Substitutions in a minibinder against a MarR family regulator

The target was a MarR family transcriptional regulator from Bacillales.

Target sequence: MVYQLKLKRIYEPPVREDGKRILVDRLWPRGVKKEQTRLDEWMKEVAPSPELRRWFGHRPDRFEKFRVLYRKELATDPGCRQWVDRICRYLQEDHVTLLYAAKDPIHNHAAVLREWVKNQCLDNP

Starting minibinder: MSIEEAKKLLAQIAFQVYYHELVGSFPKEYPPVEDLVFDVLDQYSEEELEAIDKIKKEYGVKTTEDLMKLVKSDPELKKLVNIYLSEYFGLSLQ

Predicted structure:
């Protein structure tokens, strides 16, 4: 409650207020050197399936259906719970910032993941 | 764009495959090369995407397996992939 779950493009400079910095893309972002990112974790397992990502194609007109389909992937993946629980534990100790590479700050998977995780942390205090 | 610059772009895509293979995080079947491009599509300009497509056609790269075979057989591409692995992760191919 005191700490926030945030979103940020990985290309923006790290700041202390980011707290724990977690990359949630499946592939490593172009031009990003690991040593310069202050990355705490690369949680590629929570990213959308390649098939869903290809279908979505960063198209805003597909975002609402993408949101439904991606939430379904998160709900049905047997391993997903452990990753969500890990984020919830981090939020007890500091802010957590989900990092992504996509240019669209609204219509991206990290925004959907943030909403999902927030609901899961509240449902499982 | 020169063929040399297009090879650098192709190597940037290829190192993704080699990184994931080295750490054992790729799924049972490799995705098509197009899926790798789609994941990072908005990180490349149209000129860069056209150059990538042109060099894929020139080298006959349709699948991720084709890309991996090409990198292993082309010393310049292998060198470029190692540069990216080293710069980004401190790793190298054998």
């Amino acid at each position: 409650m005191v700490y926030q779950l945030k979103l940020k493009r990985i290309y923006e400079p790290p700041v202390r207020e980011d707290g724990k910095r977690i990359l949630v893309d499946r592939l490593w972002p172009r031009g990003v050197k690991k040593e310069q990112t202050r990355l705490d974790e690369w949680m590629k397992e929570v990213a959308p399936s390649p098939e869903l990502r290809r279908w979505f194609g960063h198209r805003p007109d597909r975002f609402e259906k993408f949101r439904v389909l991606y939430r379904k992937e998160l709900a049905t993946d047997p391993g997903c719970r452990q990753w969500v629980d890990r984020i919830c534990r981090y939020l007890q100790e500091d802010h957590v910032t989900l990092l992504y590479a996509a240019k669209d700050p609204i219509h991206n998977h990290a925004a959907v993941l943030r909403e999902w995780v927030k609901n899961q942390c509240l449902d499982n205090p | 764009m020169s063929i040399e610059e297009a090879k650098k772009l192709l190597a940037q895509i290829a190192f993704q495959v080699y990184y994931h293979e080295l750490v054992g995080s790729f799924p049972k079947e490799y995705p098509p090369v197009e899926d790798l491009v789609f994941d990072v599509l908005d990180q490349y300009s149209e000129e860069e995407l056209e150059a990538i497509d042109k060099i894929k056609k020139e080298y006959g790269v349709k699948t991720t397996e084709d890309l991996m075979k090409l990198v292993k057989s082309d010393p310049e591409l292998k060198k470029l992939v190692n540069i990216y692995l080293s710069e980004y992760f401190g790793l190298s191919l054998q």

All structures and binding outcomes here were computed, and none was measured.

Step 1 made Q16I/D39E in the starting design, the first template (the best design so far), and the variant underperformed it in predicted binding. Binder Gln16 in helix 1 had rested against target Leu27 and Trp28 and hydrogen-bonded to the Trp28 backbone. Binder Asp39 in helix 2 had formed a salt bridge with target Arg26 and touched Leu27. Isoleucine has no side-chain hydrogen bonding and glutamate holds its charge farther out, but the variant could not be placed reliably, so its contacts were unknown.

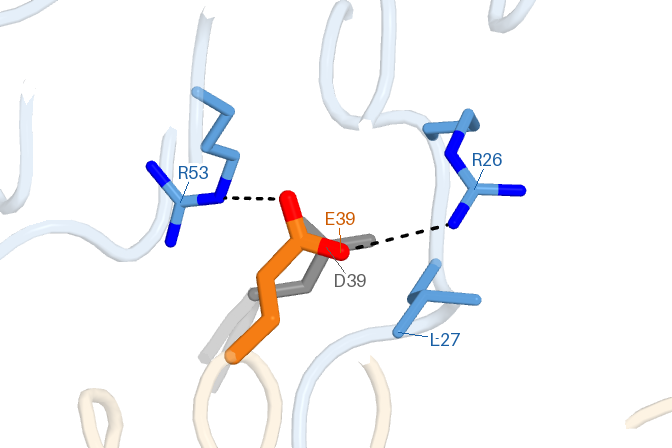
D39E near target Arg26, Leu27 and Arg53, with the old side chain gray, the new one orange and target residues blue. Only one of the repeated predictions is pictured each time, with dashes for its possible hydrogen bonds; the text counts only contacts that most of the models share.

In step 2, Q12V/H20I/D35E loosened modelled binding. In the template, binder Gln12 hydrogen-bonded to target Arg30, binder His20 lay against target Trp42 and Lys44, and binder Asp35 paired with target Arg54. No dependable complex emerged, perhaps because two polar side chains became hydrophobic or because the acid grew longer.

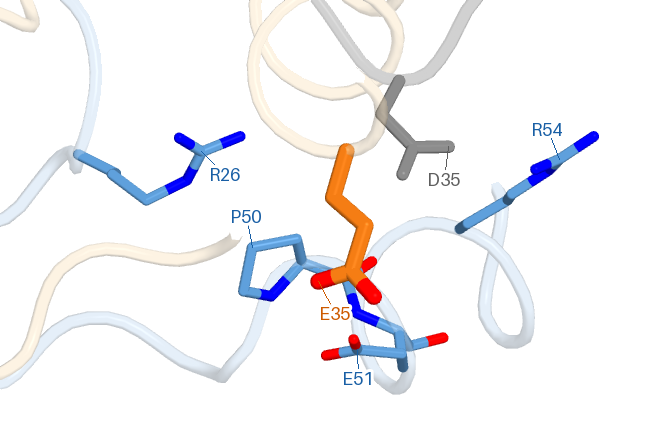
D35E, laid onto the template's pose, with target Arg26, Pro50, Glu51 and Arg54.

After Q16E in step 3, the binder was predicted to hold the target more loosely than the template did. Its placement was uncertain. Glutamate matches glutamine in size but lacks the amide donor, so a charge beside target Leu27 and the Trp28 backbone may have been left without a partner.

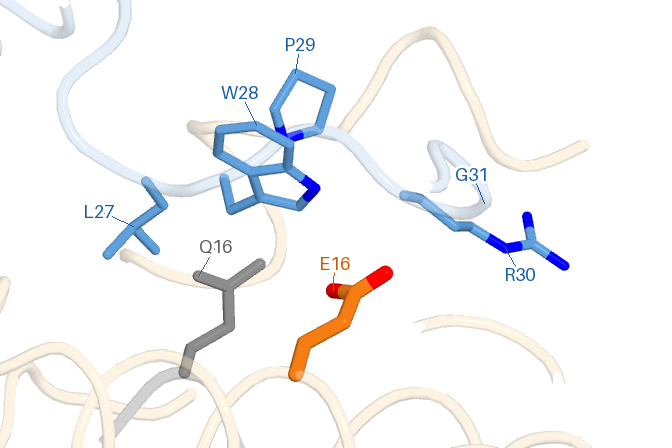
Q16E beside the target loop from Leu27 to Gly31.

For F38I/E48S/F89P, in step 4, computed binding worsened. Binder Phe38 had leaned on target Arg54, binder Glu48 had paired with target Arg30, and binder Phe89 had met target Trp28 and Lys34. The new arrangement was unresolved. Losing two rings and an acid could have mattered, as could putting proline in helix 5.

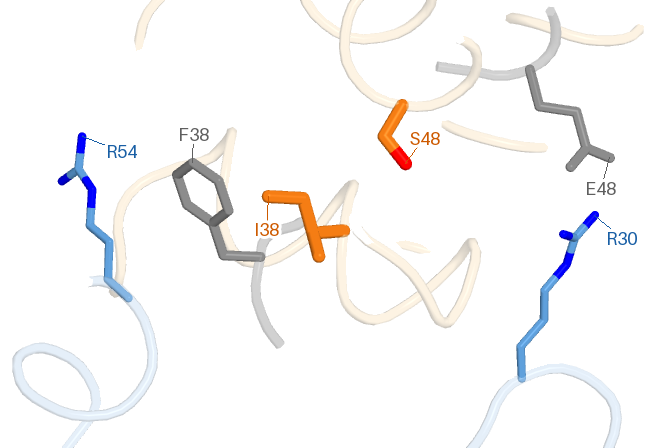
F38I and E48S, laid onto the template's pose, with target Arg30 and Arg54.

Under L9N/F38L/D39N, in step 5, predicted affinity fell, and no trustworthy pose was found. Binder Leu9 had only grazed target Arg30, so the likelier costs were the ring removed from beside target Arg54 and the charge withdrawn from target Arg26.

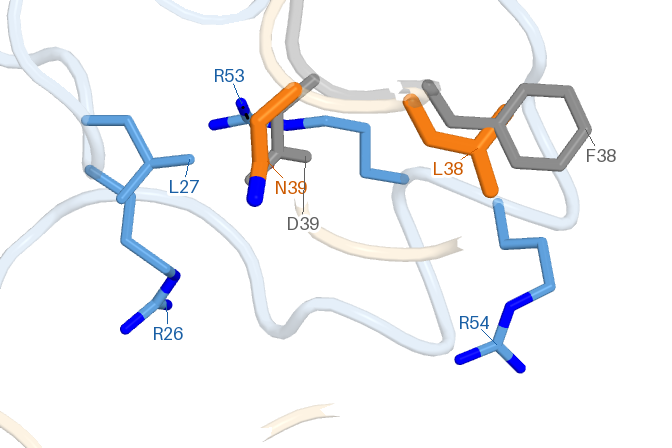
D39N and F38L with target Arg26, Leu27, Arg53 and Arg54.

The L9F/D35K/E48Q variant of step 6 fell short of the template in modelled binding. It had no settled position on the target. Besides enlarging binder residue 9, it reversed the charge facing target Arg54 and neutralized the one facing target Arg30, plausibly a poor match for this basic surface.

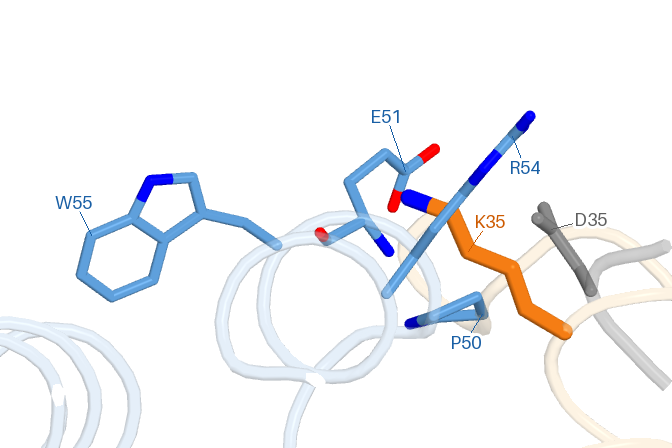
D35K, laid onto the template's pose, with target Pro50, Glu51, Arg54 and Trp55.

Built into the template in step 7, Q16I/D39Q weakened predicted binding. New contacts could not be assigned, but these side chains could supply neither the hydrogen bond to target Trp28 nor the salt bridge to target Arg26. As in step 1, the effect of Q16I was not isolated.

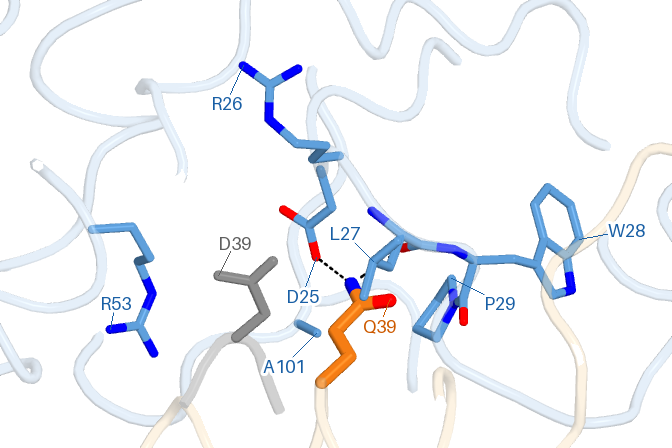
D39Q with target residues including Arg26, Leu27, Trp28 and Arg53.

After F89Y in step 8, the binder's computed grip was looser than the template's. The added hydroxyl may have been hard to accommodate where binder Phe89 met target Trp28 and Lys34, although the complex was too uncertain to show this.

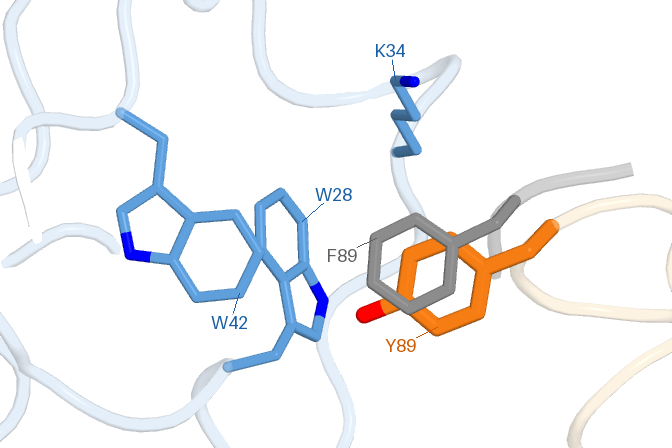
F89Y with target Trp28, Lys34 and Trp42.

With Q16F/D39F in step 9, predicted binding worsened. No reliable structure resulted. Both binder positions bordered target Leu27, but any hydrophobic gain apparently failed to offset the added bulk or the loss of polar bonds to target Trp28 and Arg26. The starting design remained the template.

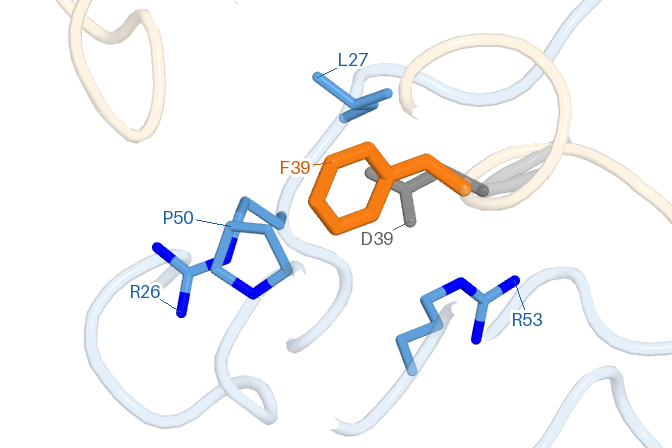
D39F with target Arg26, Leu27, Pro50 and Arg53.

Under Q12E/Q43S, in step 10, modelled affinity rose. Binder Glu12 replaced a neutral hydrogen bond to target Arg30 with a salt bridge and close packing. Binder Ser43 still touched that arginine and bonded to it through its own backbone, but gave up glutamine's hydrogen bonds to target Tyr11 and the Arg30 backbone. Binder Phe38 also reached target Gly57, and binder Tyr88 reached target Trp28. The new charge pair was a plausible contributor, though neither substitution was tested alone. Both entered the template.

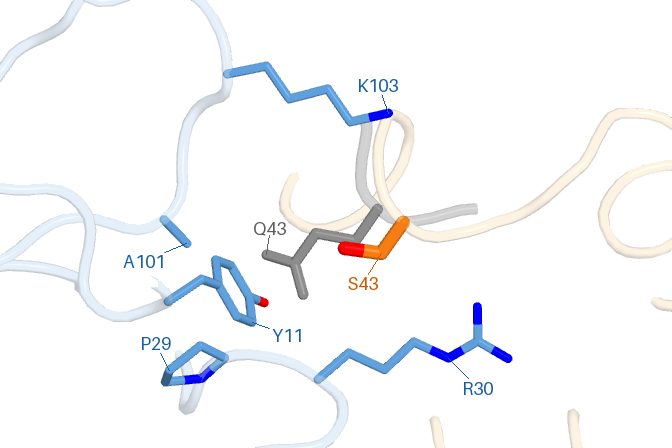
Q43S with target Tyr11, Pro29, Arg30, Ala101 and Lys103.

The P32E variant of step 11 outperformed the template in predicted binding. Neither residue at this binder loop position made lasting contact with the target. Nearby, however, binder Glu29 gained a salt bridge to target Arg26 and contact with target Pro50, while binder Tyr30 settled against the same arginine. Packing was lost between binder Gln16 and target Trp28, and between binder Phe38 and target Gly57. Removing proline may have let the loop fit better, and the added negative charge may also have helped. P32E was carried forward.

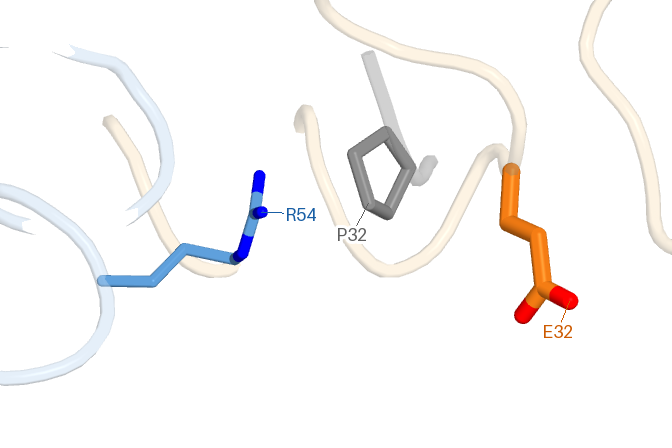
P32E with target Arg54.

Introduced in step 12, D35E/E48D greatly loosened computed binding and left the pose in doubt. Both charges were conserved, which suggested that the salt bridge to target Arg54, the one to target Arg30, or both depended on side-chain length.

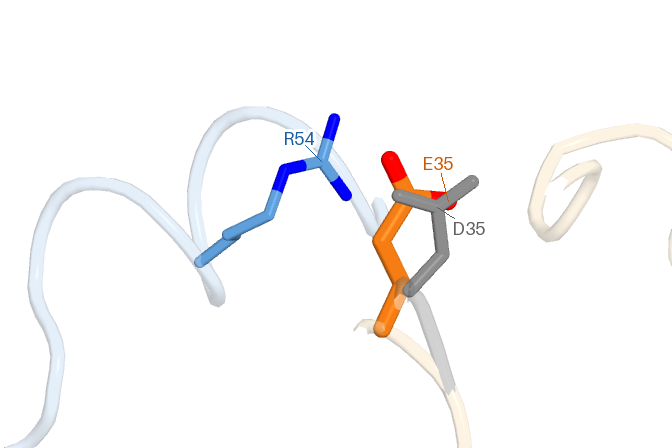
D35E with target Arg54.

After E29Q/V40I/D42T in step 13, the binder was predicted to hold on far more tightly than the template. Binder Gln29 traded the salt bridge with target Arg26 for a hydrogen bond and packing along that side chain. Binder Ile40 only brushed target Leu27, where valine had made fuller contact. Binder Thr42 hydrogen-bonded to target Arg53, replacing aspartate's contacts with target His58 and Lys103.

Elsewhere, binder Val23 met target Trp42, and the backbone of binder Asp35 bonded to target Arg54. Binder Gln16 lost its bond to target Trp28, and binder Asp39 lost contact with target Leu27 and a backbone bond to target Arg53. The gain may have reflected this wider rearrangement and could not be assigned to one substitution. All three joined the template.

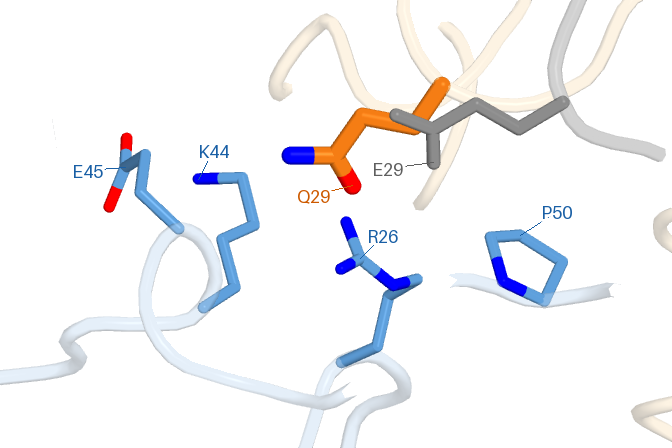
E29Q with target Arg26, Lys44, Glu45 and Pro50.

For Y30E/E48W, in step 14, modelled binding worsened sharply. Binder Tyr30 had lain against target Arg26, Leu27 and Pro50, and binder Glu48 had paired with target Arg30. Neither replacement kept a steady contact. The binder shifted, its Gln16 engaging target Leu27 and the Trp28 backbone in place of its His20. Losing either the ring or the salt bridge could have unseated it.

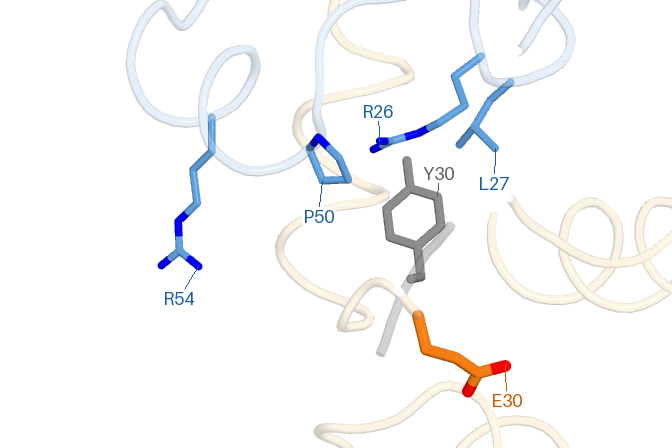
Y30E with target Arg26, Leu27, Pro50 and Arg54.

Under V23E/Q29I, in step 15, predicted affinity dropped steeply. Binder Glu23 lost valine's contact with target Trp42, and binder Ile29 touched target Pro50 instead of bonding to Arg26. Binder His20 and Asp35 also lost hydrogen bonds to target Trp28 and Arg54, respectively. A charge facing the tryptophan and a nonpolar group facing the arginine both seemed poor matches.

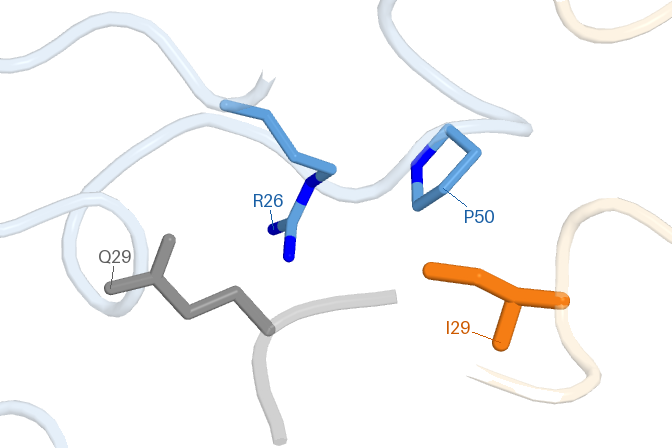
Q29I, with the old binder laid onto the new pose, beside target Arg26 and Pro50.

The Q29D/T42Y variant of step 16 lagged far behind the template in computed binding. Binder Asp29 formed a salt bridge with target Arg26 and touched target Lys44, while binder Tyr42 lay on target Gly57 and His58 without threonine's bond to Arg53. Binder Glu87 gained a salt bridge to target Lys33, but binder Glu12, His20 and Val23 each lost an interaction. The extra charge pairs apparently did not make up for the altered fit.

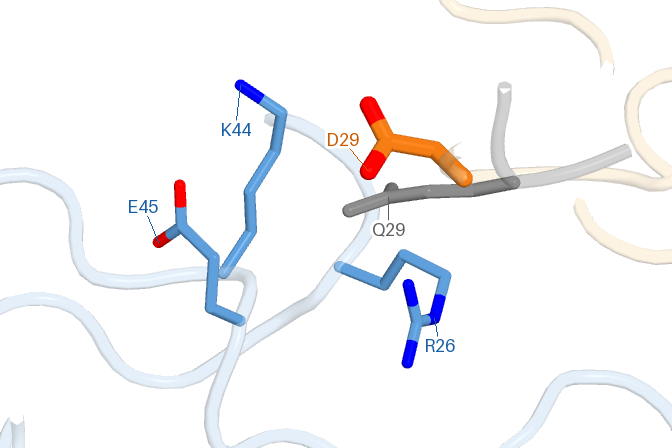
Q29D with target Arg26, Lys44 and Glu45.

Engineered into the template in step 17, L9V/D35H/D39K greatly weakened predicted binding, and no credible pose remained. Binder Leu9 was peripheral, but binder Asp35 had paired with target Arg54, and binder Asp39 by then bridged target Arg53 and Arg54. Removing both acids and adding lysine probably turned attraction into repulsion.

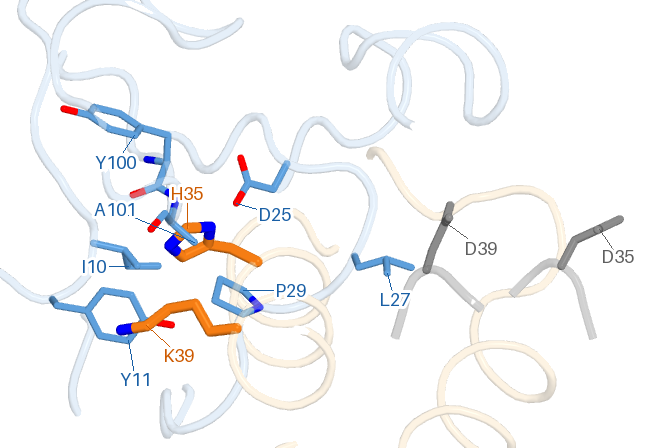
D39K and D35H, laid onto the template's pose, with target residues including Tyr11, Asp25, Leu27 and Tyr100.

The best design was that of step 13, which carried Q12E/E29Q/P32E/V40I/D42T/Q43S. It had a confidently modelled interface and was predicted to bind far better than the start.

Final sequence: MSIEEAKKLLAEIAFQVYYHELVGSFPKQYPEVEDLVFDILTSYSEEELEAIDKIKKEYGVKTTEDLMKLVKSDPELKKLVNIYLSEYFGLSLQ

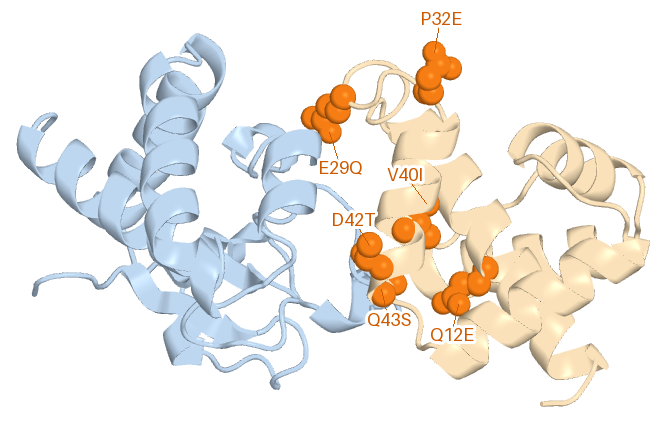
The final complex, with the target pale blue, the binder pale orange and side chains that differ from the start as orange spheres.

Overall, the predictions favored a binder that surrounded the target's arginines with acids and neutral polar groups. Binder Glu12 and Glu48 paired with target Arg30, supported by binder Ser43 and Tyr44. Binder Asp35, Asp39, Thr42 and the Phe38 ring engaged the target's Arg53 and Arg54 patch. Target Arg26 was met by the amide of binder Gln29 and the ring of binder Tyr30, in a loop that did better with glutamate than proline at 32. The target's tryptophans took aromatic or nonpolar partners: binder Tyr19 and Val23 at target Trp42, and binder His20, Tyr88 and Phe89 at target Trp28.

In the starting design, the predictions disfavored glutamate at binder position 16 and tyrosine at 89, each tested alone. On the less specific evidence of combined substitutions, they also argued against removing, reversing or resizing the binder's acids at 35, 39 and 48, and against replacing its packing residues at 23, 30 and 38.